# Mutating a minibinder against a Variovorax release factor family protein

The target was a peptide chain release factor family protein from Variovorax, possibly a single domain of it. Its binding site spanned helices, strands and loops, mixing charged side chains with hydrophobic patches.

Target sequence: MAGYFEMEVIERSEGACDALKVLFRFIGNSVDKAEVVATTFDKALGDSTAETLLVPDAEQFDRLEAALRALDTLRQPAAYGAEADRPPLLRLTCYRDQRSSRHAVSEDDLAIEYFNARPHSDNFMFHSDSAVRLTHKATGTTTVSDGARSRHRNLTQARDMLNAKLAENPAPLHLNERSVRALRMRLPTLS

The 84-residue minibinder met this site mainly through its second helix and its strands.

Starting sequence: MTKKEKLEKIAKEVLEFLVENGFEEEDLKIIPDPEEKALIFYGKKDGKEADIPLPFKNPSPENTEEVEYQMLRAKFRINAVERQ

Predicted complex (target, then binder):
Amino acid sequence: MAGYFEMEVIERSEGACDALKVLFRFIGNSVDKAEVVATTFDKALGDSTAETLLVPDAEQFDRLEAALRALDTLRQPAAYGAEADRPPLLRLTCYRDQRSSRHAVSEDDLAIEYFNARPHSDNFMFHSDSAVRLTHKATGTTTVSDGARSRHRNLTQARDMLNAKLAENPAPLHLNERSVRALRMRLPTLS
Amino acid sequence: MTKKEKLEKIAKEVLEFLVENGFEEEDLKIIPDPEEKALIFYGKKDGKEADIPLPFKNPSPENTEEVEYQMLRAKFRINAVERQ
């Protein structure tokens, strides 16, 4: 079963955005195939503050989730001084696609928002409110999809993601500077 | 090398990457977007449209980590478009 990695900066800083790139590259270099299904870009920083990846290979997803969960700040010893004082940089939520158990949550239970993923572009080719944010009203659970140029396709993707999140109720993990440094050391040499 | 020259070199690498990944060269456009502080690569692959931003921040071909990040993001965005 495929899986999702939802990664986001906790505070909007240059350092957190750089950390997001390290996490993205770590996941991307660890899988044969991935898809970007949603991106949030911060114009003031000039960087992405959130990325959602779909990894279709279940074995690769499972190994990556386990490796990343081992770096969760909540699992690190609190007794080590400098690391105890460092705030988390990234929030990561991992959950599996539930396509075979897919059920339509009633539209009455959902808040649906269509929006333009590139809201300030003067170019008419980018003026489309095709991106979808879904919120399950009772739980506040939220998913976003902007990977397609069609509202219908993004809505279908966001509903699939929402159903998976509701079924798994995943607890996010947090990565601090030490976690990110460990990820960077595991990246292959670029040349 | 100036910042403009560095950006142009990276932009050339992105164009070559897109062609290698099946984008029709005659459909490719580079569109500046000052509001997003990016160059937007627009093109078509098998009739499906894609747009891929290259942010202006740190546009250096010598920064191989940034180049890898941007190329991976472009590849994974193409994959998402192809599936849809």

All structures and outcomes described here were computed, and none was measured. Each variant was compared with the baseline, the best design up to that point.

## 1. E65D, A80W and R83H

In simulations of the complex, the E65D/A80W/R83H variant bound less favorably than the baseline and was dropped. All three mutations lay in the second helix. Where A80 had only grazed the target, tryptophan lay against target E35, V36, V37, G147, A148 and Q157. However, the shorter D65 no longer reached target L190, and H83 lost arginine's salt bridge to target E35 and hydrogen bond to Q157. These losses may have outweighed the added packing.

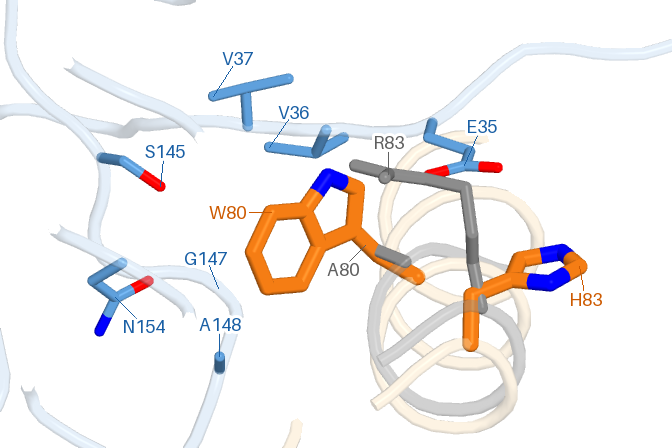
A80W and R83H near target E35, V37 and A148, with old side chains gray, new ones orange and target residues blue. Throughout, dashed lines are the polar contacts of just the one model drawn; the text follows the consensus of the predictions, so the two can differ.

## 2. E68G

The E68G substitution reduced predicted affinity and was not kept. In the second helix, E68 had formed a salt bridge with target R25 and a hydrogen bond with N29. Glycine could supply neither, and binder E65 also let go of R25. Lost polar contacts probably contributed, perhaps along with glycine's tendency to loosen helices.

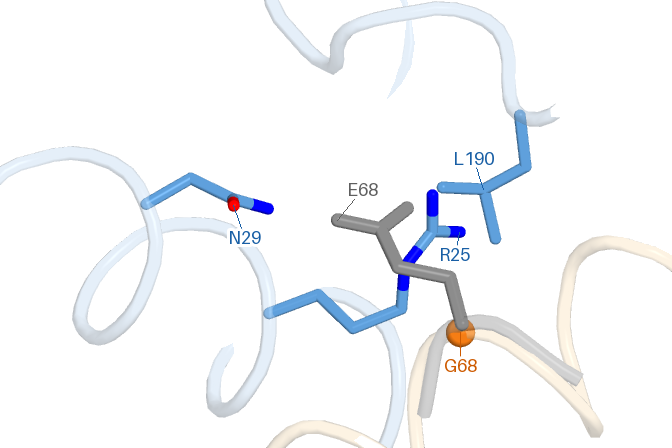
E68G beside target R25, N29 and L190.

## 3. E66V, Y69F and F76I

The prediction marked E66V/Y69F/F76I as strongly affinity-reducing, so the baseline stood. The variant could not be placed reliably, leaving only the old contacts as clues. Binder E66 had paired with target K21, Y69 had hydrogen-bonded to target S48 and E51, and F76 had rested among target F24, G28, V36 and L53. The mutations removed a charge, a hydroxyl and an aromatic ring from the second helix, any of which could have mattered.

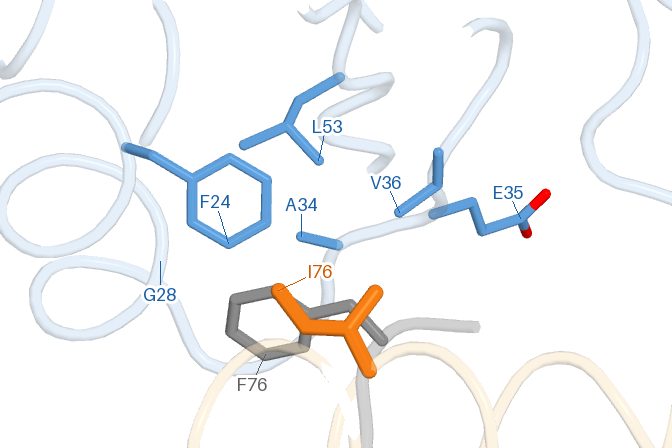
F76I with target F24, G28, V36 and L53.

## 4. F76L

According to the prediction, F76L bound about as well as the baseline, which was retained. Leucine kept contact with target F24, A34, E35 and L53, as well as the backbone hydrogen bond to V36. Binder L72 gained contact with target F24 and G28, possibly compensating for the smaller side chain in this background.

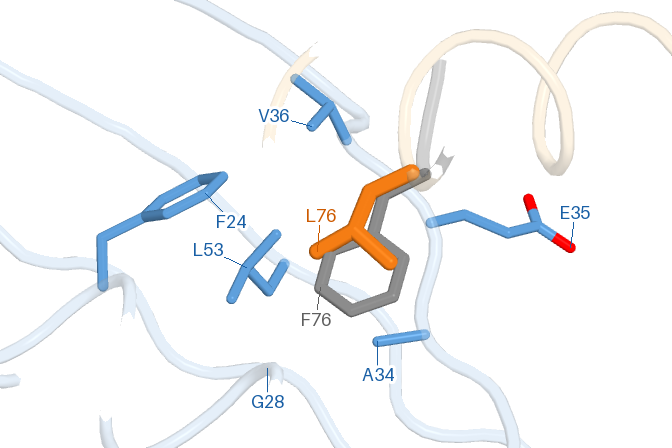
F76L among target F24, A34, V36 and L53.

## 5. D51E, Y69W and A80V

Swapping in D51E, Y69W and A80V gave a weaker predicted binder, which was set aside. In the third strand, the new glutamate kept the salt bridge to target R118 but lost R149 and F126. W69 still lay against target K21, F24 and R25, but without tyrosine's hydrogen bonds, while V80 touched target E35. Binder F76 also lost its backbone bond to target V36. No single loss could be assigned the blame.

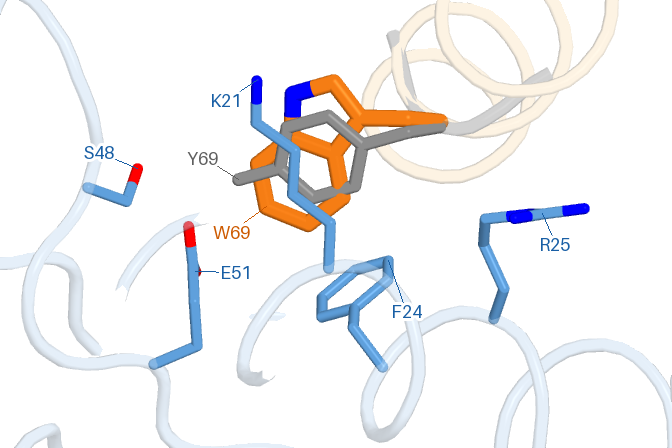
Y69W with target K21, F24, R25, S48 and E51.

## 6. E13R, F41L and A80F

With E13R, F41L and A80F, expected affinity rose far above the baseline, and this variant took its place. Binder positions 13, in the first helix, and 41, in the second strand, made no lasting target contact before or after. F80 spread over target E35, V37, G147, A148, R153 and Q157, and its backbone hydrogen-bonded to R153.

Filling the space left by alanine was the likeliest explanation, although A80F was never tested alone. Tryptophan had covered similar ground in variant 1, where its bulk or its companion mutations may have cancelled the benefit.

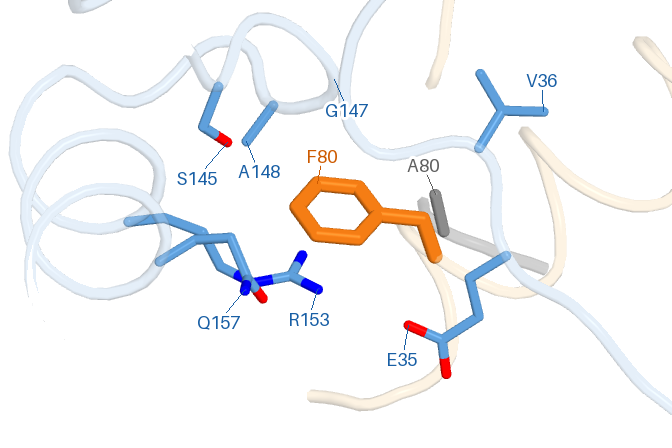
A80F beside target E35, G147, A148, R153 and Q157.

## 7. E66P

In the modelled complex, E66P bound far less favorably than the new baseline and was rejected. The salt bridge from E66 to target K21 disappeared, and proline made no stable contact in return. Proline also lacks the amide hydrogen used in helical hydrogen bonding, so it may have disturbed the second helix.

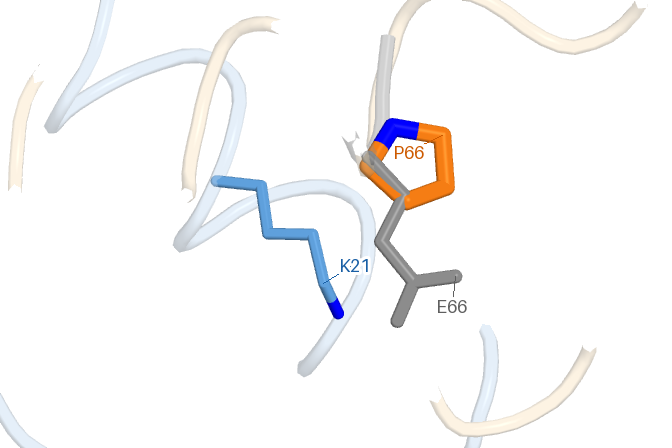
E66P beside target K21.

## 8. E49N, L72E and R77Y

Together, E49N, L72E and R77Y greatly reduced computed affinity and were discarded. N49, in the third strand, and Y77, in the second helix, made hydrogen bonds where there had been salt bridges to target R149 and D146, respectively. L72 had leaned on target R25, whereas E72 brought a charge against hydrophobic target F24. Weaker charge pairing and the cost of shielding a carboxylate from water were both plausible causes.

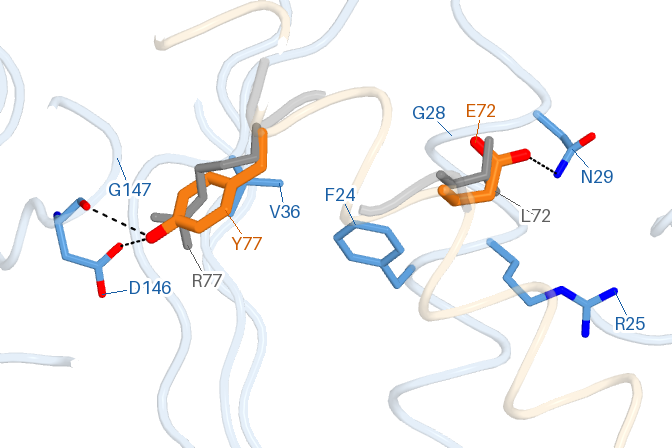
R77Y and L72E with target F24, R25, V36 and D146.

## 9. F76R

F76R was predicted to be affinity-reducing and was not adopted. Arginine hydrogen-bonded to the target backbone at G28, V31 and D32 and kept the main-chain link to V36, but gave up packing against F24, G28, E35 and V36. The new polar bonds apparently did not repay the lost nonpolar contact.

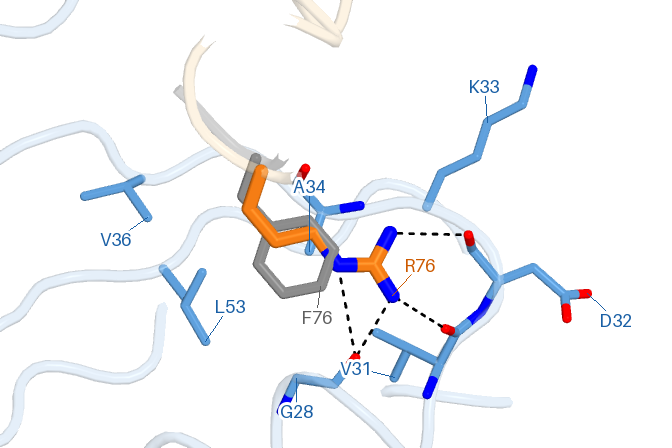
F76R near target G28, V31, D32 and A34.

## 10. E49Q, E65H and E66K

The prediction had E49Q/E65H/E66K binding far worse than the baseline, which stayed in place. The glutamates had formed salt bridges with the target: E49 with R149, E65 with R25 and R184, and E66 with K21. Their replacements still touched the target, and H65 hydrogen-bonded to its D18 and R25, but those bridges were gone. This suggested that the target's basic residues preferred acidic partners.

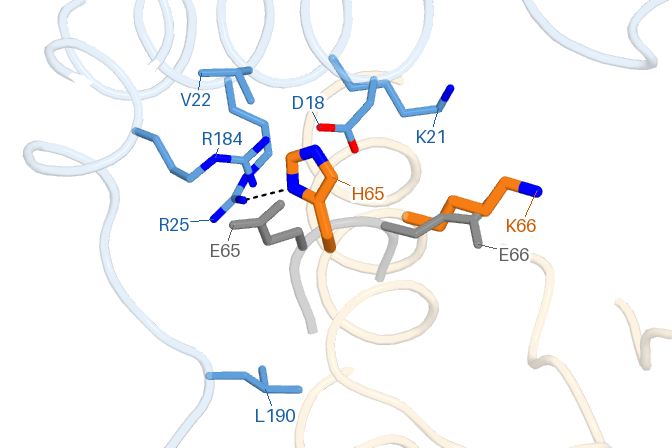
E65H and E66K with target D18, K21, R25 and R184.

## 11. F76L

Swapping F76L into the current baseline produced a much weaker predicted binder, so phenylalanine stayed. Leucine kept the backbone bond to target V36 but lost F24 and G28. In variant 4, where the same mutation had been neutral, it had still reached target F24 and L53. That difference may explain part of the drop, and it showed that tolerance in one background need not carry into another.

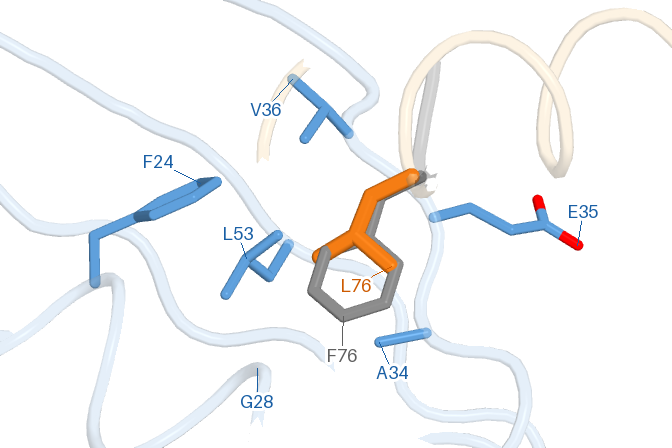
F76L with target F24, G28, A34 and V36.

## 12. D51N, E68N and Q84N

The expected affinity of D51N/E68N/Q84N sank far below the baseline, and the variant was dropped. N51 lost contact with target F126. N68 touched target R25 but lacked the salt bridge to it and the hydrogen bond to N29, while the binder's terminal residue moved from target R153 to A148. Hydrogen bonds from binder F76, N79 and F80 also vanished, suggesting a wider loosening along the helix.

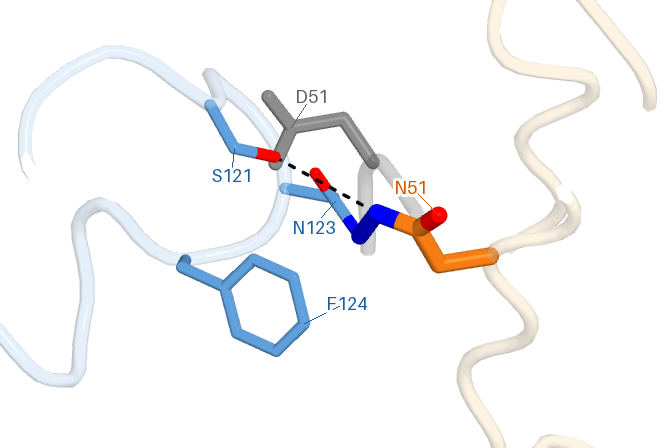
D51N near target S121, N123 and F124, with the old binder superimposed on the new pose.

## 13. E68L, R73D and R83K

In simulations, E68L/R73D/R83K bound far less favorably than the baseline and was not kept. No dependable arrangement of the complex emerged. In the second helix, R73 had touched target F24, hydrogen-bonded to T39 and paired with E51, which aspartate might repel. Leucine could not reproduce the polar bonds of binder E68, while K83 at least preserved its charge. The individual effects remained unresolved.

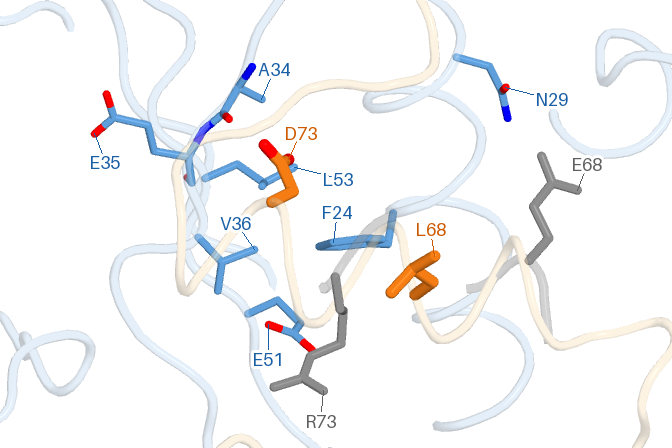
R73D and E68L near target F24, N29 and E51, with the variant superimposed on the earlier design's pose.

## 14. F56E

The F56E substitution sharply reduced predicted affinity and was rejected. This loop phenylalanine had only brushed target G46, and glutamate found no regular partner. Yet the binder shifted, separating its P55 from target F41 and reducing contact between its K57 and target D47. The ring may have supported the binder's own structure and so positioned its neighbors.

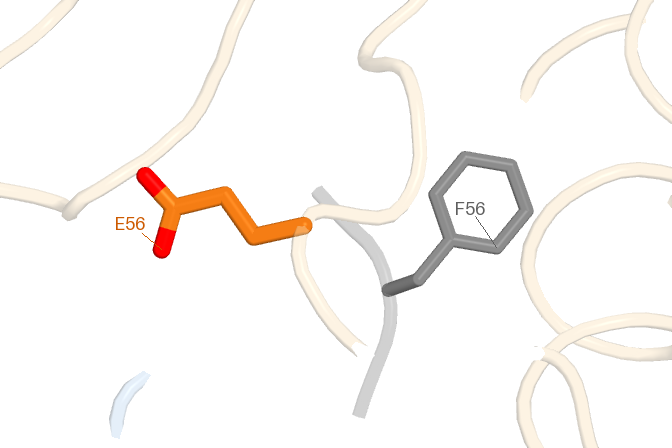
F56E, with the old binder superimposed on the new pose and no target residue near enough to draw.

## 15. G43Y

The prediction marked G43Y as affinity-enhancing, and this variant became the baseline. Neither residue at this second-strand position held any persistent contact with the target. Elsewhere, binder E68 and R73 gained packing against target R25 and T39, respectively, while binder E66 lost its salt bridge and F80 its backbone hydrogen bond. These mixed changes did not explain the gain, though tyrosine generally suits a strand better than glycine does.

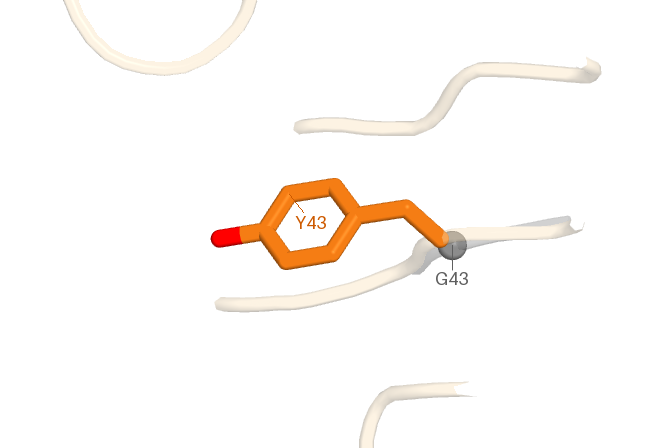
G43Y, with no target residue near enough to draw.

## 16. E36D

According to the prediction, E36D bound much like the baseline, so it was not carried forward. The shorter loop residue kept contact with target H120 and added a hydrogen bond to S121, without evident benefit.

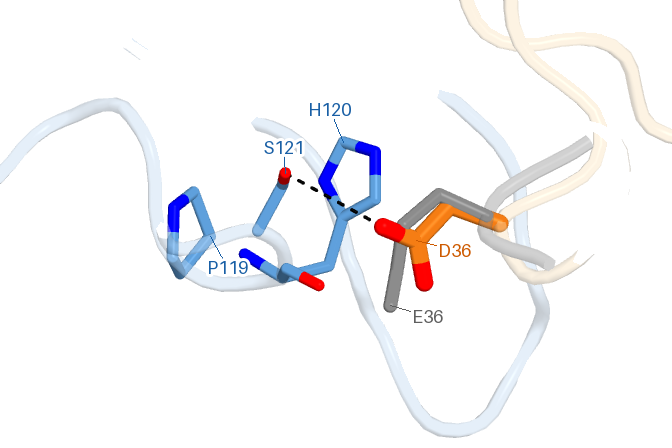
E36D beside target P119, H120 and S121.

## The final design and what the target favored

The best design was variant 15, carrying E13R, F41L, G43Y and A80F. It was predicted to bind far better than the starting design, with a confidently modelled interface.

Final sequence: MTKKEKLEKIAKRVLEFLVENGFEEEDLKIIPDPEEKALILYYKKDGKEADIPLPFKNPSPENTEEVEYQMLRAKFRINFVERQ

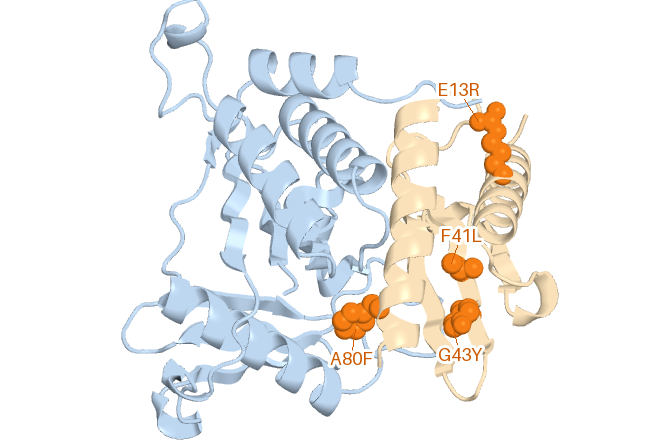
The final complex, with the target pale blue, the binder pale orange and side chains that differ from the start as orange spheres.

The predictions favored an interface carried by the binder's second helix, with aromatic side chains along its face. Y69 combined packing with hydrogen bonds to target S48 and E51, F76 covered the patch around target F24 and V36, and F80 lay beside target G147 and A148. Nonpolar L72 rested against target R25.

Around these, they favored complementary charges, although most were tested only in combination. Acidic binder residues 65 and 68 faced target R25, E66 lay by target K21, and E49 and D51 met target R149 and R118. Binder arginines 73, 77 and 83 paired with target E51, D146 and E35, respectively. Away from direct contact, binder F56 and Y43 were preferred, possibly as structural support.

The predictions argued against removing or reversing those charges, putting glycine or proline into the contact helix, and placing a charge at binder position 56 or 76. Even leucine at 76 was unreliable, being tolerated in only one of two backgrounds.